Nanobody mutants against a Halomicroarcula marina DUF7344 protein

The target is a DUF7344 domain-containing protein from Halomicroarcula marina, or possibly one domain of it. The site spans helices and nearby loops.

Target sequence: MTNGLSRTEQYSLLSSPERRATMHALAGRTSSVALADLAATLVEDDRWPSDDDGDRRIAATLHHIHLPKMDAVDIIDYDADANVVDPVPEAARATDSPR

Starting nanobody: QVQLVESGGGLAKPGGSLRLSCVATGTIGLINDMGWYRQAPGKDRELVAEIEANGDTKYADSVKGRFTISRDDAKNAVYLQMSDLKSEDTAVYYCNINLFIRRGGTWVGESYWGQGTRVTVSS

Co-folded model of the target and the binder:
Amino acid sequence: MTNGLSRTEQYSLLSSPERRATMHALAGRTSSVALADLAATLVEDDRWPSDDDGDRRIAATLHHIHLPKMDAVDIIDYDADANVVDPVPEAARATDSPR
Amino acid sequence: QVQLVESGGGLAKPGGSLRLSCVATGTIGLINDMGWYRQAPGKDRELVAEIEANGDTKYADSVKGRFTISRDDAKNAVYLQMSDLKSEDTAVYYCNINLFIRRGGTWVGESYWGQGTRVTVSS
Repeated sequence: MTNGLSRTEQYSLLSSPERRATMHALAGRTSSVALADLAATLVEDDRWPSDDDGDRRIAATLHHIHLPKMDAVDIIDYDADANVVDPVPEAARATDSPR
Repeated sequence: QVQLVESGGGLAKPGGSLRLSCVATGTIGLINDMGWYRQAPGKDRELVAEIEANGDTKYADSVKGRFTISRDDAKNAVYLQMSDLKSEDTAVYYCNINLFIRRGGTWVGESYWGQGTRVTVSS
């Protein structure tokens, strides 16, 4: 089974510390995660000062940059209107007829 | 599922050079950190060098300036260029590849190790 990503997509995805941290935070999860909860997890893991600016800054960067990139390559599904991440994208759930 | 194949070890004289290679095959997923470790007889396995997905590197103090780690993501490979070899570099060298792979509908971080390649430095 291949991972479904080109080598360029793979390299770009994990070159970002934030996207690597997001992958670690989503590991083992099958249910949706709210953007705010994901951001809080990332702040705690990086041991950032606990203030509203840290959480808000991370949430904004995830919303505008990282989650859209990850969604575009089908690593996760991101509903930008609902601010919800599904770690199991619809493409990964779909099965076609056996061939 | 993932197999690591190491090569490039062998016998070297002090001051010599060797280049270790490690190639991952199988269902690899998303490659994250890659590295080299070594274990001399009677000693614990120790980190030699590590390279992150963004290219950042870390080296053990004992090899800084003499060894260079690199990666080739197109080949799913990690390399260790060893120069100015010393007798204390004698060990079995293991590559380590950390990756994210999808299992049972979820992403899982996994760590894989090669079988080891022997490096012997003696006159």

Numbering is sequential along each chain rather than by an antibody scheme. All structures and binding outcomes here are computed predictions, not measurements.

At the start, the nanobody's Leu30 in CDR1 and Phe100 in CDR3 lie against target Leu14, while its Glu52 in CDR2 forms a salt bridge with target Arg20. Each mutant is built on the running best and compared with it.

Alanine 53 to proline in CDR2, with threonine 106 to valine in CDR3, comes out ahead in the prediction and becomes the running best. Pro53 keeps the contact with target Leu14, reaches Arg20 and makes a backbone hydrogen bond to Tyr11. Val106 still touches target Gly28 but loses the hydrogen bond to its backbone and the Thr30 contact. The binder's Asn32 and Asp33 now engage target Arg20. Proline may steady CDR2, but neither mutation is tested alone.

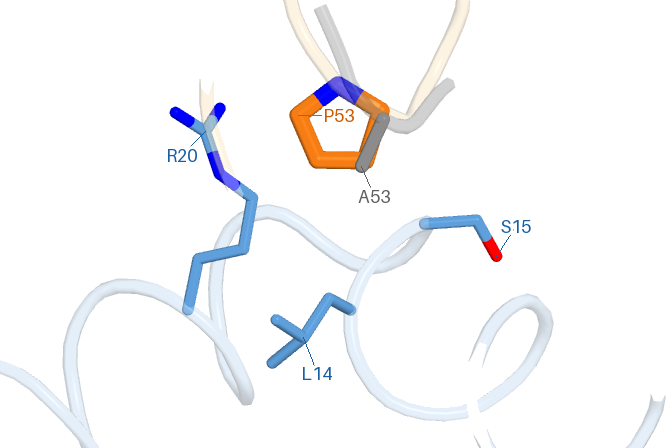
Alanine 53 to proline, with the old side chain gray, the new one orange, and target Leu14, Ser15 and Arg20 blue. Dashes in these pictures mark polar contacts in a single prediction; a bond that most other predictions lack is treated as absent in the text.

Asparagine 32 to aspartate in CDR1 gives stronger predicted binding and is carried forward. Asn32 hydrogen bonds to target Arg20 and His24. Asp32 keeps the His24 bond and forms a salt bridge with Arg20, so the gain likely comes from adding a complementary charge with almost no change in shape.

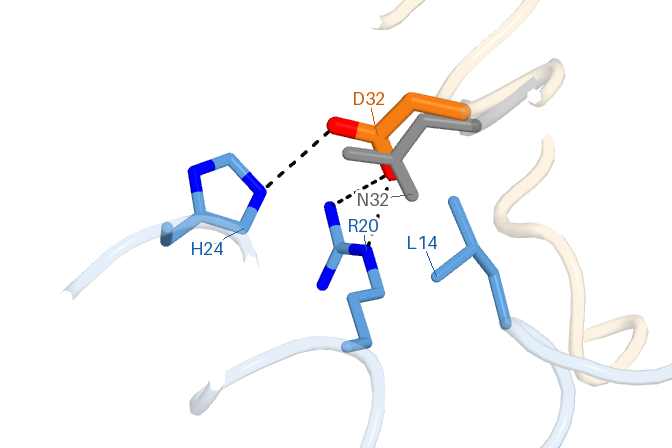
Asparagine 32 to aspartate, beside target Leu14, Arg20 and His24.

Aspartate 32 to leucine with phenylalanine 100 to isoleucine scores far below the running best. The mutant cannot be placed reliably on the target. Losing the acid that pairs with target Arg20 may be responsible, as may losing the ring that covers Leu14, Met23, His24 and Ala27.

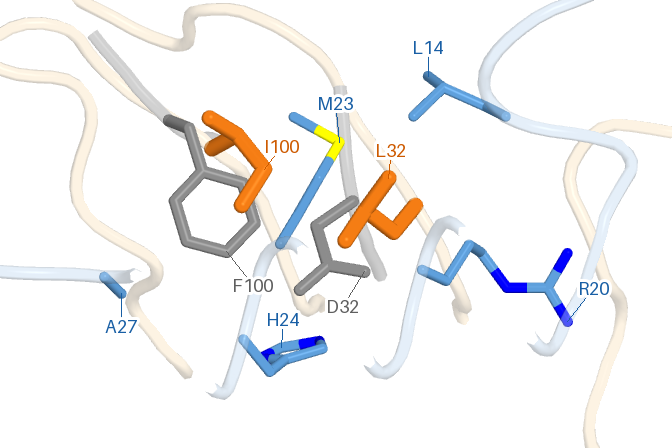
Aspartate 32 to leucine and phenylalanine 100 to isoleucine, with target Leu14, Arg20, Met23 and His24.

Aspartate 33 to isoleucine with leucine 99 to isoleucine leaves predicted binding about the same and is not kept. Ile33 only grazes target Arg20, so the salt bridge from Asp33 appears dispensable. Neither side chain at binder position 99 makes a lasting target contact.

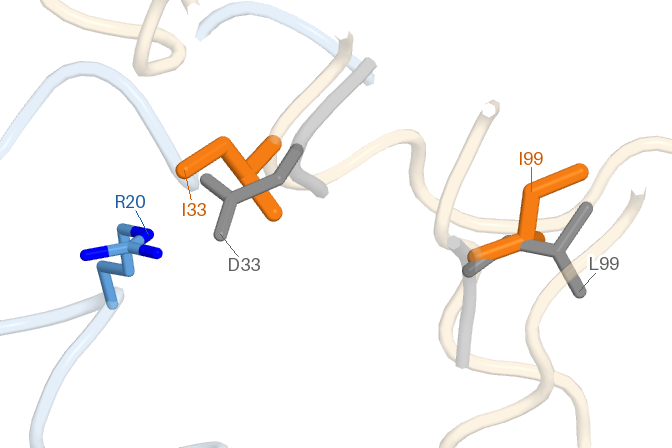
Aspartate 33 to isoleucine and leucine 99 to isoleucine, with target Arg20.

Leucine 30 to asparagine, proline 53 to phenylalanine, asparagine 54 to histidine and arginine 102 to glutamate together make a far poorer predicted binder. No dependable binding position emerges. The original residues touch target Leu13, Leu14, Ser15, Arg20, Met23 and the Pro89 region. Putting polar Asn30 on a hydrophobic patch is one plausible cost, though the mutations cannot be separated.

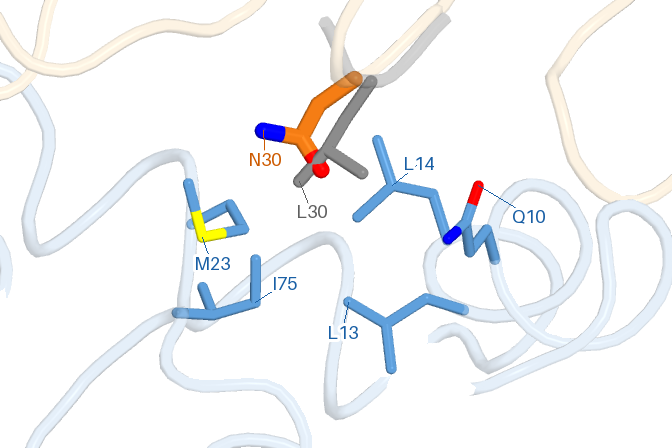
Leucine 30 to asparagine, laid onto the earlier design's pose, with target Leu13, Leu14 and Met23.

Arginine 102 to leucine in CDR3 scores about level with the running best, which stays. Leu102 gives up hydrogen bonds to the backbone of target Asp74 and Ile75, along with the Ala92 contact, but still rests on Pro89. A nonpolar contact seems sufficient here.

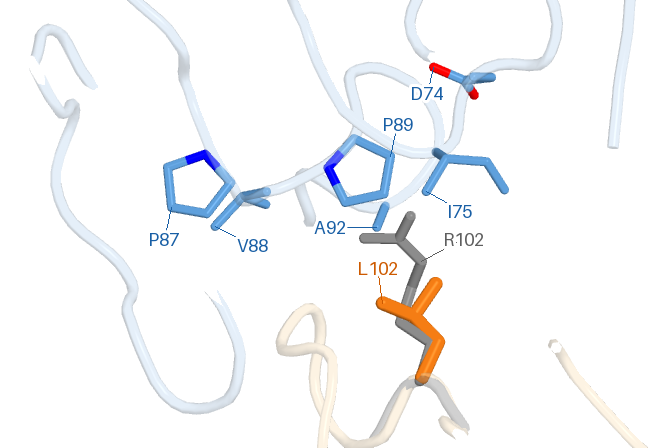
Arginine 102 to leucine, near target Asp74, Ile75, Pro89 and Ala92.

Glycine 104 to aspartate with valine 106 to isoleucine is computed to be roughly neutral and is set aside. The larger Ile106 touches target Thr30 as well as Gly28, while Asp104 brings a negative charge near target Asp96. The effects may cancel, or both may be small.

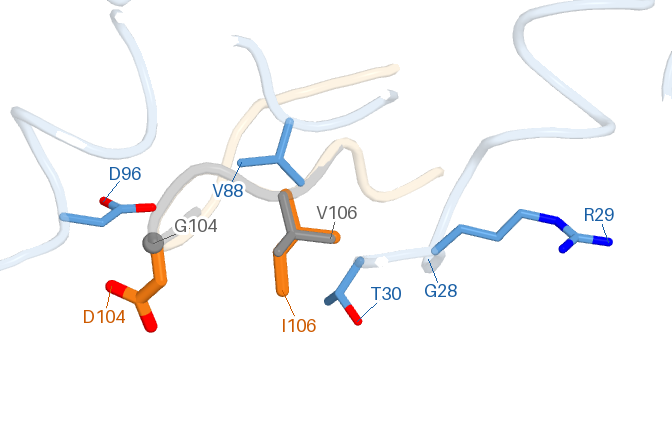
Glycine 104 to aspartate and valine 106 to isoleucine, with target Gly28, Thr30 and Asp96.

Aspartate 33 to tryptophan, proline 53 to glutamine, asparagine 54 to serine and tryptophan 107 to tyrosine come out behind in the prediction. Trp33 cannot form the salt bridge to target Arg20, and Gln53 keeps Leu14 but loses Arg20. Ser54 hardly reaches target Ser15, and Tyr107 lacks the hydrogen bond to the Ile75 backbone. Several modest losses may be adding up.

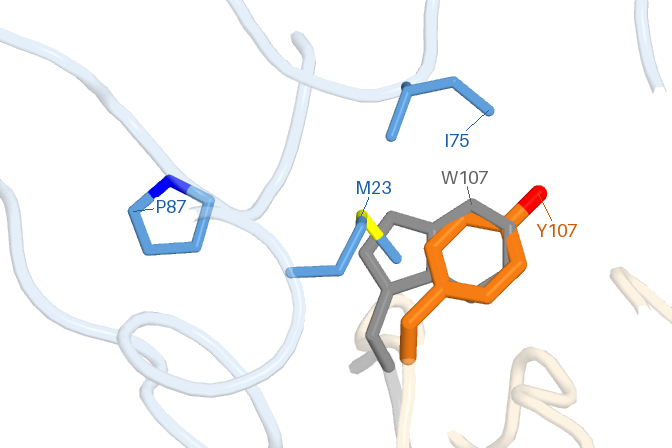
Tryptophan 107 to tyrosine, with target Met23, Ile75 and Pro87.

With aspartate 33 to isoleucine and isoleucine 101 to valine, predicted binding is essentially unchanged, and the running best stands. Binder position 33 again gives up its salt bridge to target Arg20, and position 101 has no consistent contact before or after.

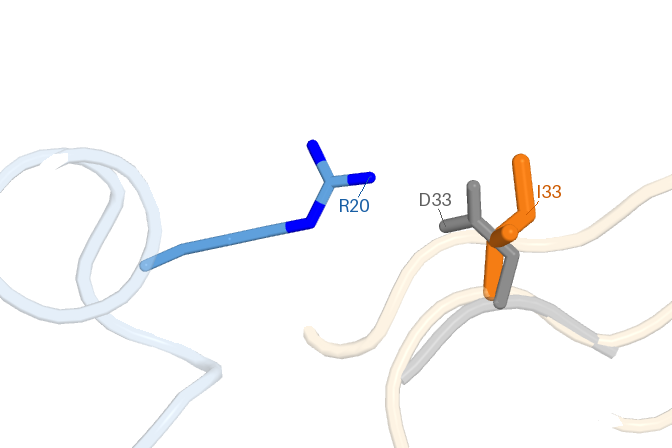
Aspartate 33 to isoleucine, beside target Arg20.

Aspartate 32 to lysine, aspartate 33 to isoleucine, phenylalanine 100 to leucine and arginine 102 to asparagine make predicted binding far weaker. The nanobody sits differently: Lys32 has no stable partner, Ile33 meets target Leu14, Leu100 moves toward target Gln10 and Leu13, and Asn102 leaves target Pro89. Repulsion between the lysine and target Arg20 could contribute.

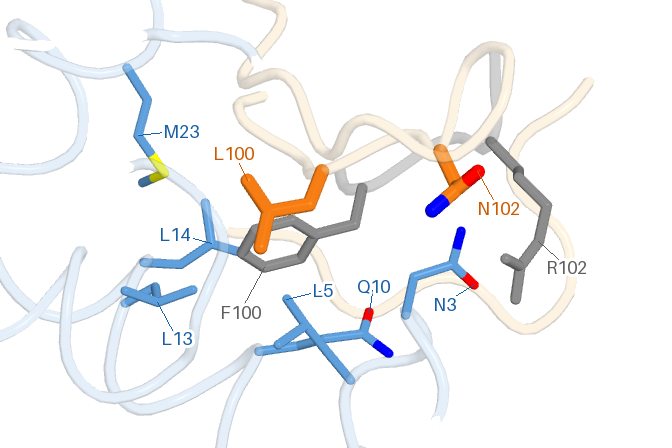
Phenylalanine 100 to leucine and arginine 102 to asparagine, with the earlier binder laid onto the mutant's pose, near target Asn3, Gln10, Leu13 and Leu14.

Aspartate 33 to isoleucine alone scores about even with the running best and is not adopted. Its salt bridge to target Arg20 disappears, while binder Asp32 gains close contact with that arginine. The binder's Asp32 and Glu52 probably satisfy the charge without it.

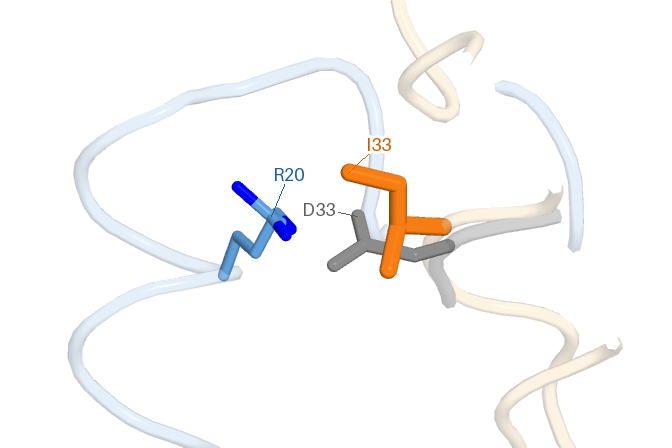
Aspartate 33 to isoleucine, with target Arg20.

Aspartate 32 to leucine with glutamate 110 to glycine is computed to be strongly unfavorable. The nanobody shifts, Leu32 lies against target Leu14 and His24, and binder positions 32 and 33 both lose their salt bridges to Arg20. Binder position 110 has no regular target contact either way, which points toward Leu32, although glycine could also loosen CDR3.

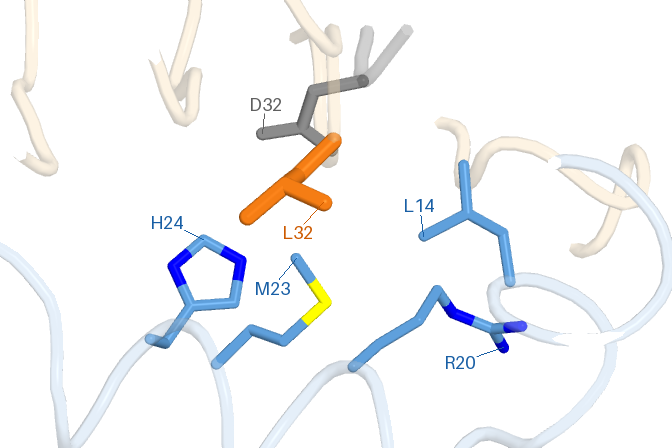
Aspartate 32 to leucine, among target Leu14, Arg20, Met23 and His24.

Isoleucine 31 to valine makes little difference to predicted binding and is dropped. Both side chains merely brush target Leu14, so the missing methyl group presumably has little role at the interface.

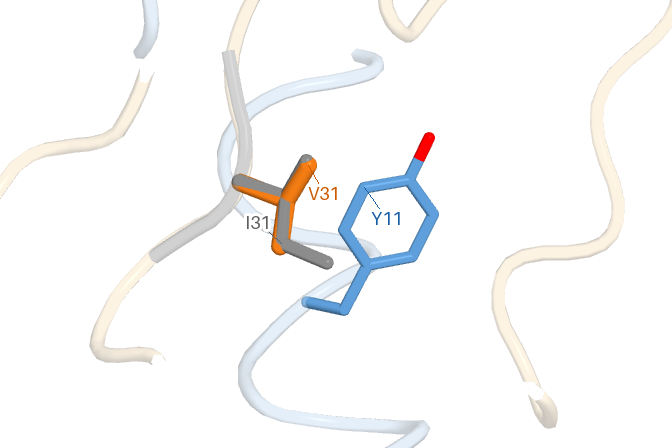
Isoleucine 31 to valine, with target Tyr11.

Aspartate 32 to glutamate with glycine 105 to lysine comes out about level in the prediction, leaving the running best in place. Glu32 preserves the salt bridge to target Arg20 and the hydrogen bond to His24, suggesting that charge matters more than length. Lys105 adds contact with target Val88, without evident benefit to the mutant.

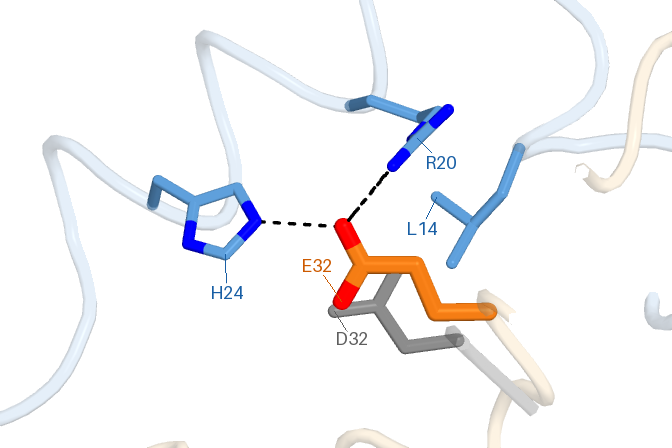
Aspartate 32 to glutamate, beside target Leu14, Arg20 and His24.

Tryptophan 107 to tyrosine alone gives a comparable predicted binder and is not retained. Tyr107 loses the hydrogen bond to the backbone of target Ile75, yet still covers Met23 and Ile75 and pairs its backbone with Gly28. Either aromatic ring appears to serve, so this mutation alone is unlikely to explain the earlier decline of the mutant containing it.

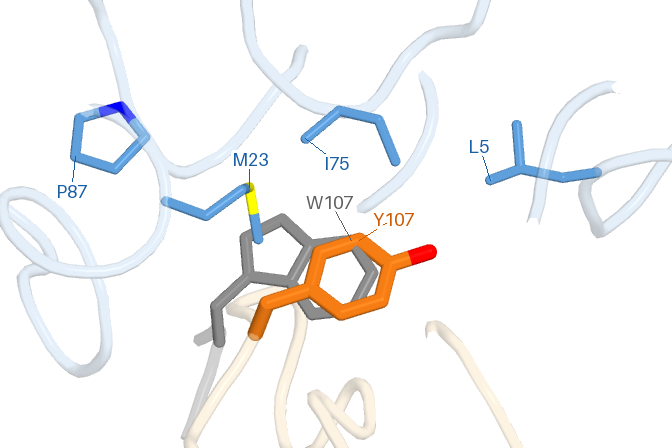
Tryptophan 107 to tyrosine, near target Leu5, Met23, Ile75 and Pro87.

Aspartate 33 to isoleucine, isoleucine 101 to valine, arginine 102 to leucine and glycine 109 to leucine together score above the running best, and all are carried forward. Ile33 and Leu102 shed polar bonds as before, Val101 makes no lasting contact, and Leu109 just reaches target His24. Binder Leu30 gains target Ile75, and the backbone of framework Ala74 hydrogen bonds to target Arg7. Leu109 is the only untried mutation, but the gain could depend on the combination, and the contacts do not clearly explain it.

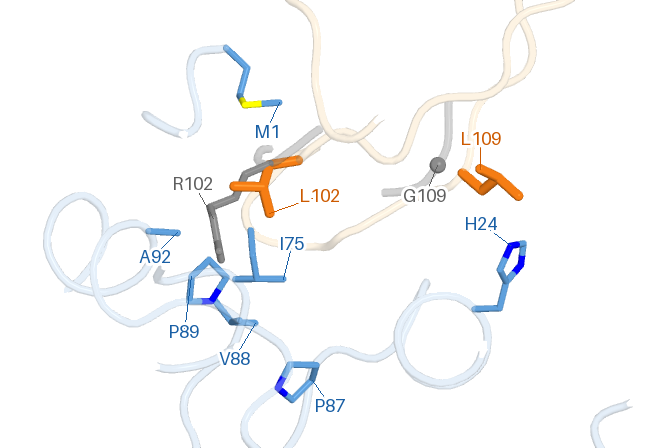
Arginine 102 to leucine and glycine 109 to leucine, with target His24, Ile75 and Pro89.

Tryptophan 107 to leucine with leucine 109 to alanine is a poorer predicted binder than the new running best. Leu107 keeps target Met23 and the backbone pairing with Gly28, but neither touches nor hydrogen bonds to Ile75, which binder Leu30 also loses. Ala109 remains marginal to the interface. Leucine may be too small to replace the ring, though Ala109 could share the cost.

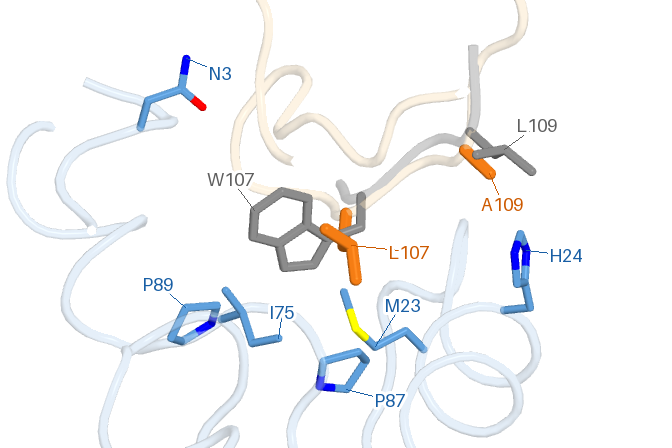
Tryptophan 107 to leucine and leucine 109 to alanine, with target Met23, His24 and Ile75.

Threonine 27 to tyrosine, isoleucine 28 to leucine, phenylalanine 100 to tyrosine and valine 101 to proline come out far behind in the prediction. Tyr100 keeps the ring's contacts and hydrogen bonds to the backbone of target His24, while binder Asp32 loses its bond to that histidine. The other mutated residues make little or no contact. These changes hardly explain so large a drop; the hydroxyl may fit poorly, or proline may distort CDR3.

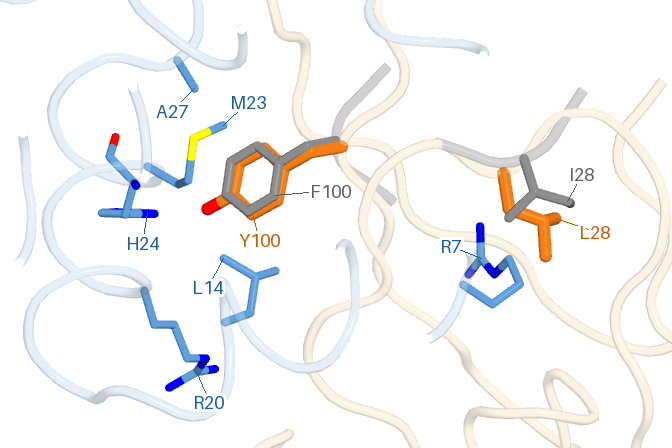
Phenylalanine 100 to tyrosine and isoleucine 28 to leucine, with target Leu14, Met23, His24 and Ala27.

The overall best design carries Asp32, Ile33, Pro53, Val101, Leu102, Val106 and Leu109. It is a far better predicted binder than the start, with a confidently modelled interface.

Final nanobody: QVQLVESGGGLAKPGGSLRLSCVATGTIGLIDIMGWYRQAPGKDRELVAEIEPNGDTKYADSVKGRFTISRDDAKNAVYLQMSDLKSEDTAVYYCNINLFVLRGGVWVLESYWGQGTRVTVSS

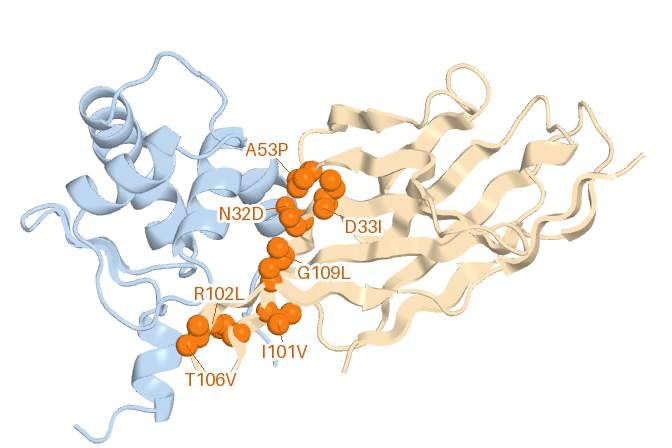
The final complex, with the target pale blue, the binder pale orange and the side chains that differ from the start as orange spheres.

The predictions favor an acid at binder position 32, aspartate or glutamate, facing target Arg20 and His24. Binder Glu52, never varied, shares that arginine, and position 33 needs no charge. Around this pairing, the favored designs cover target Leu14 and its neighbors with nonpolar Leu30, Pro53 and Phe100, although none of those is tested alone. An aromatic ring at binder position 107 spans target Met23 and Ile75, and either leucine or arginine at 102 suits target Pro89.

The main thing to avoid is a hydrophobic or positive residue at binder position 32. Replacing Leu30, Pro53 or Phe100, or shrinking position 107 to leucine, also accompanies weaker predicted binding, though always alongside other mutations.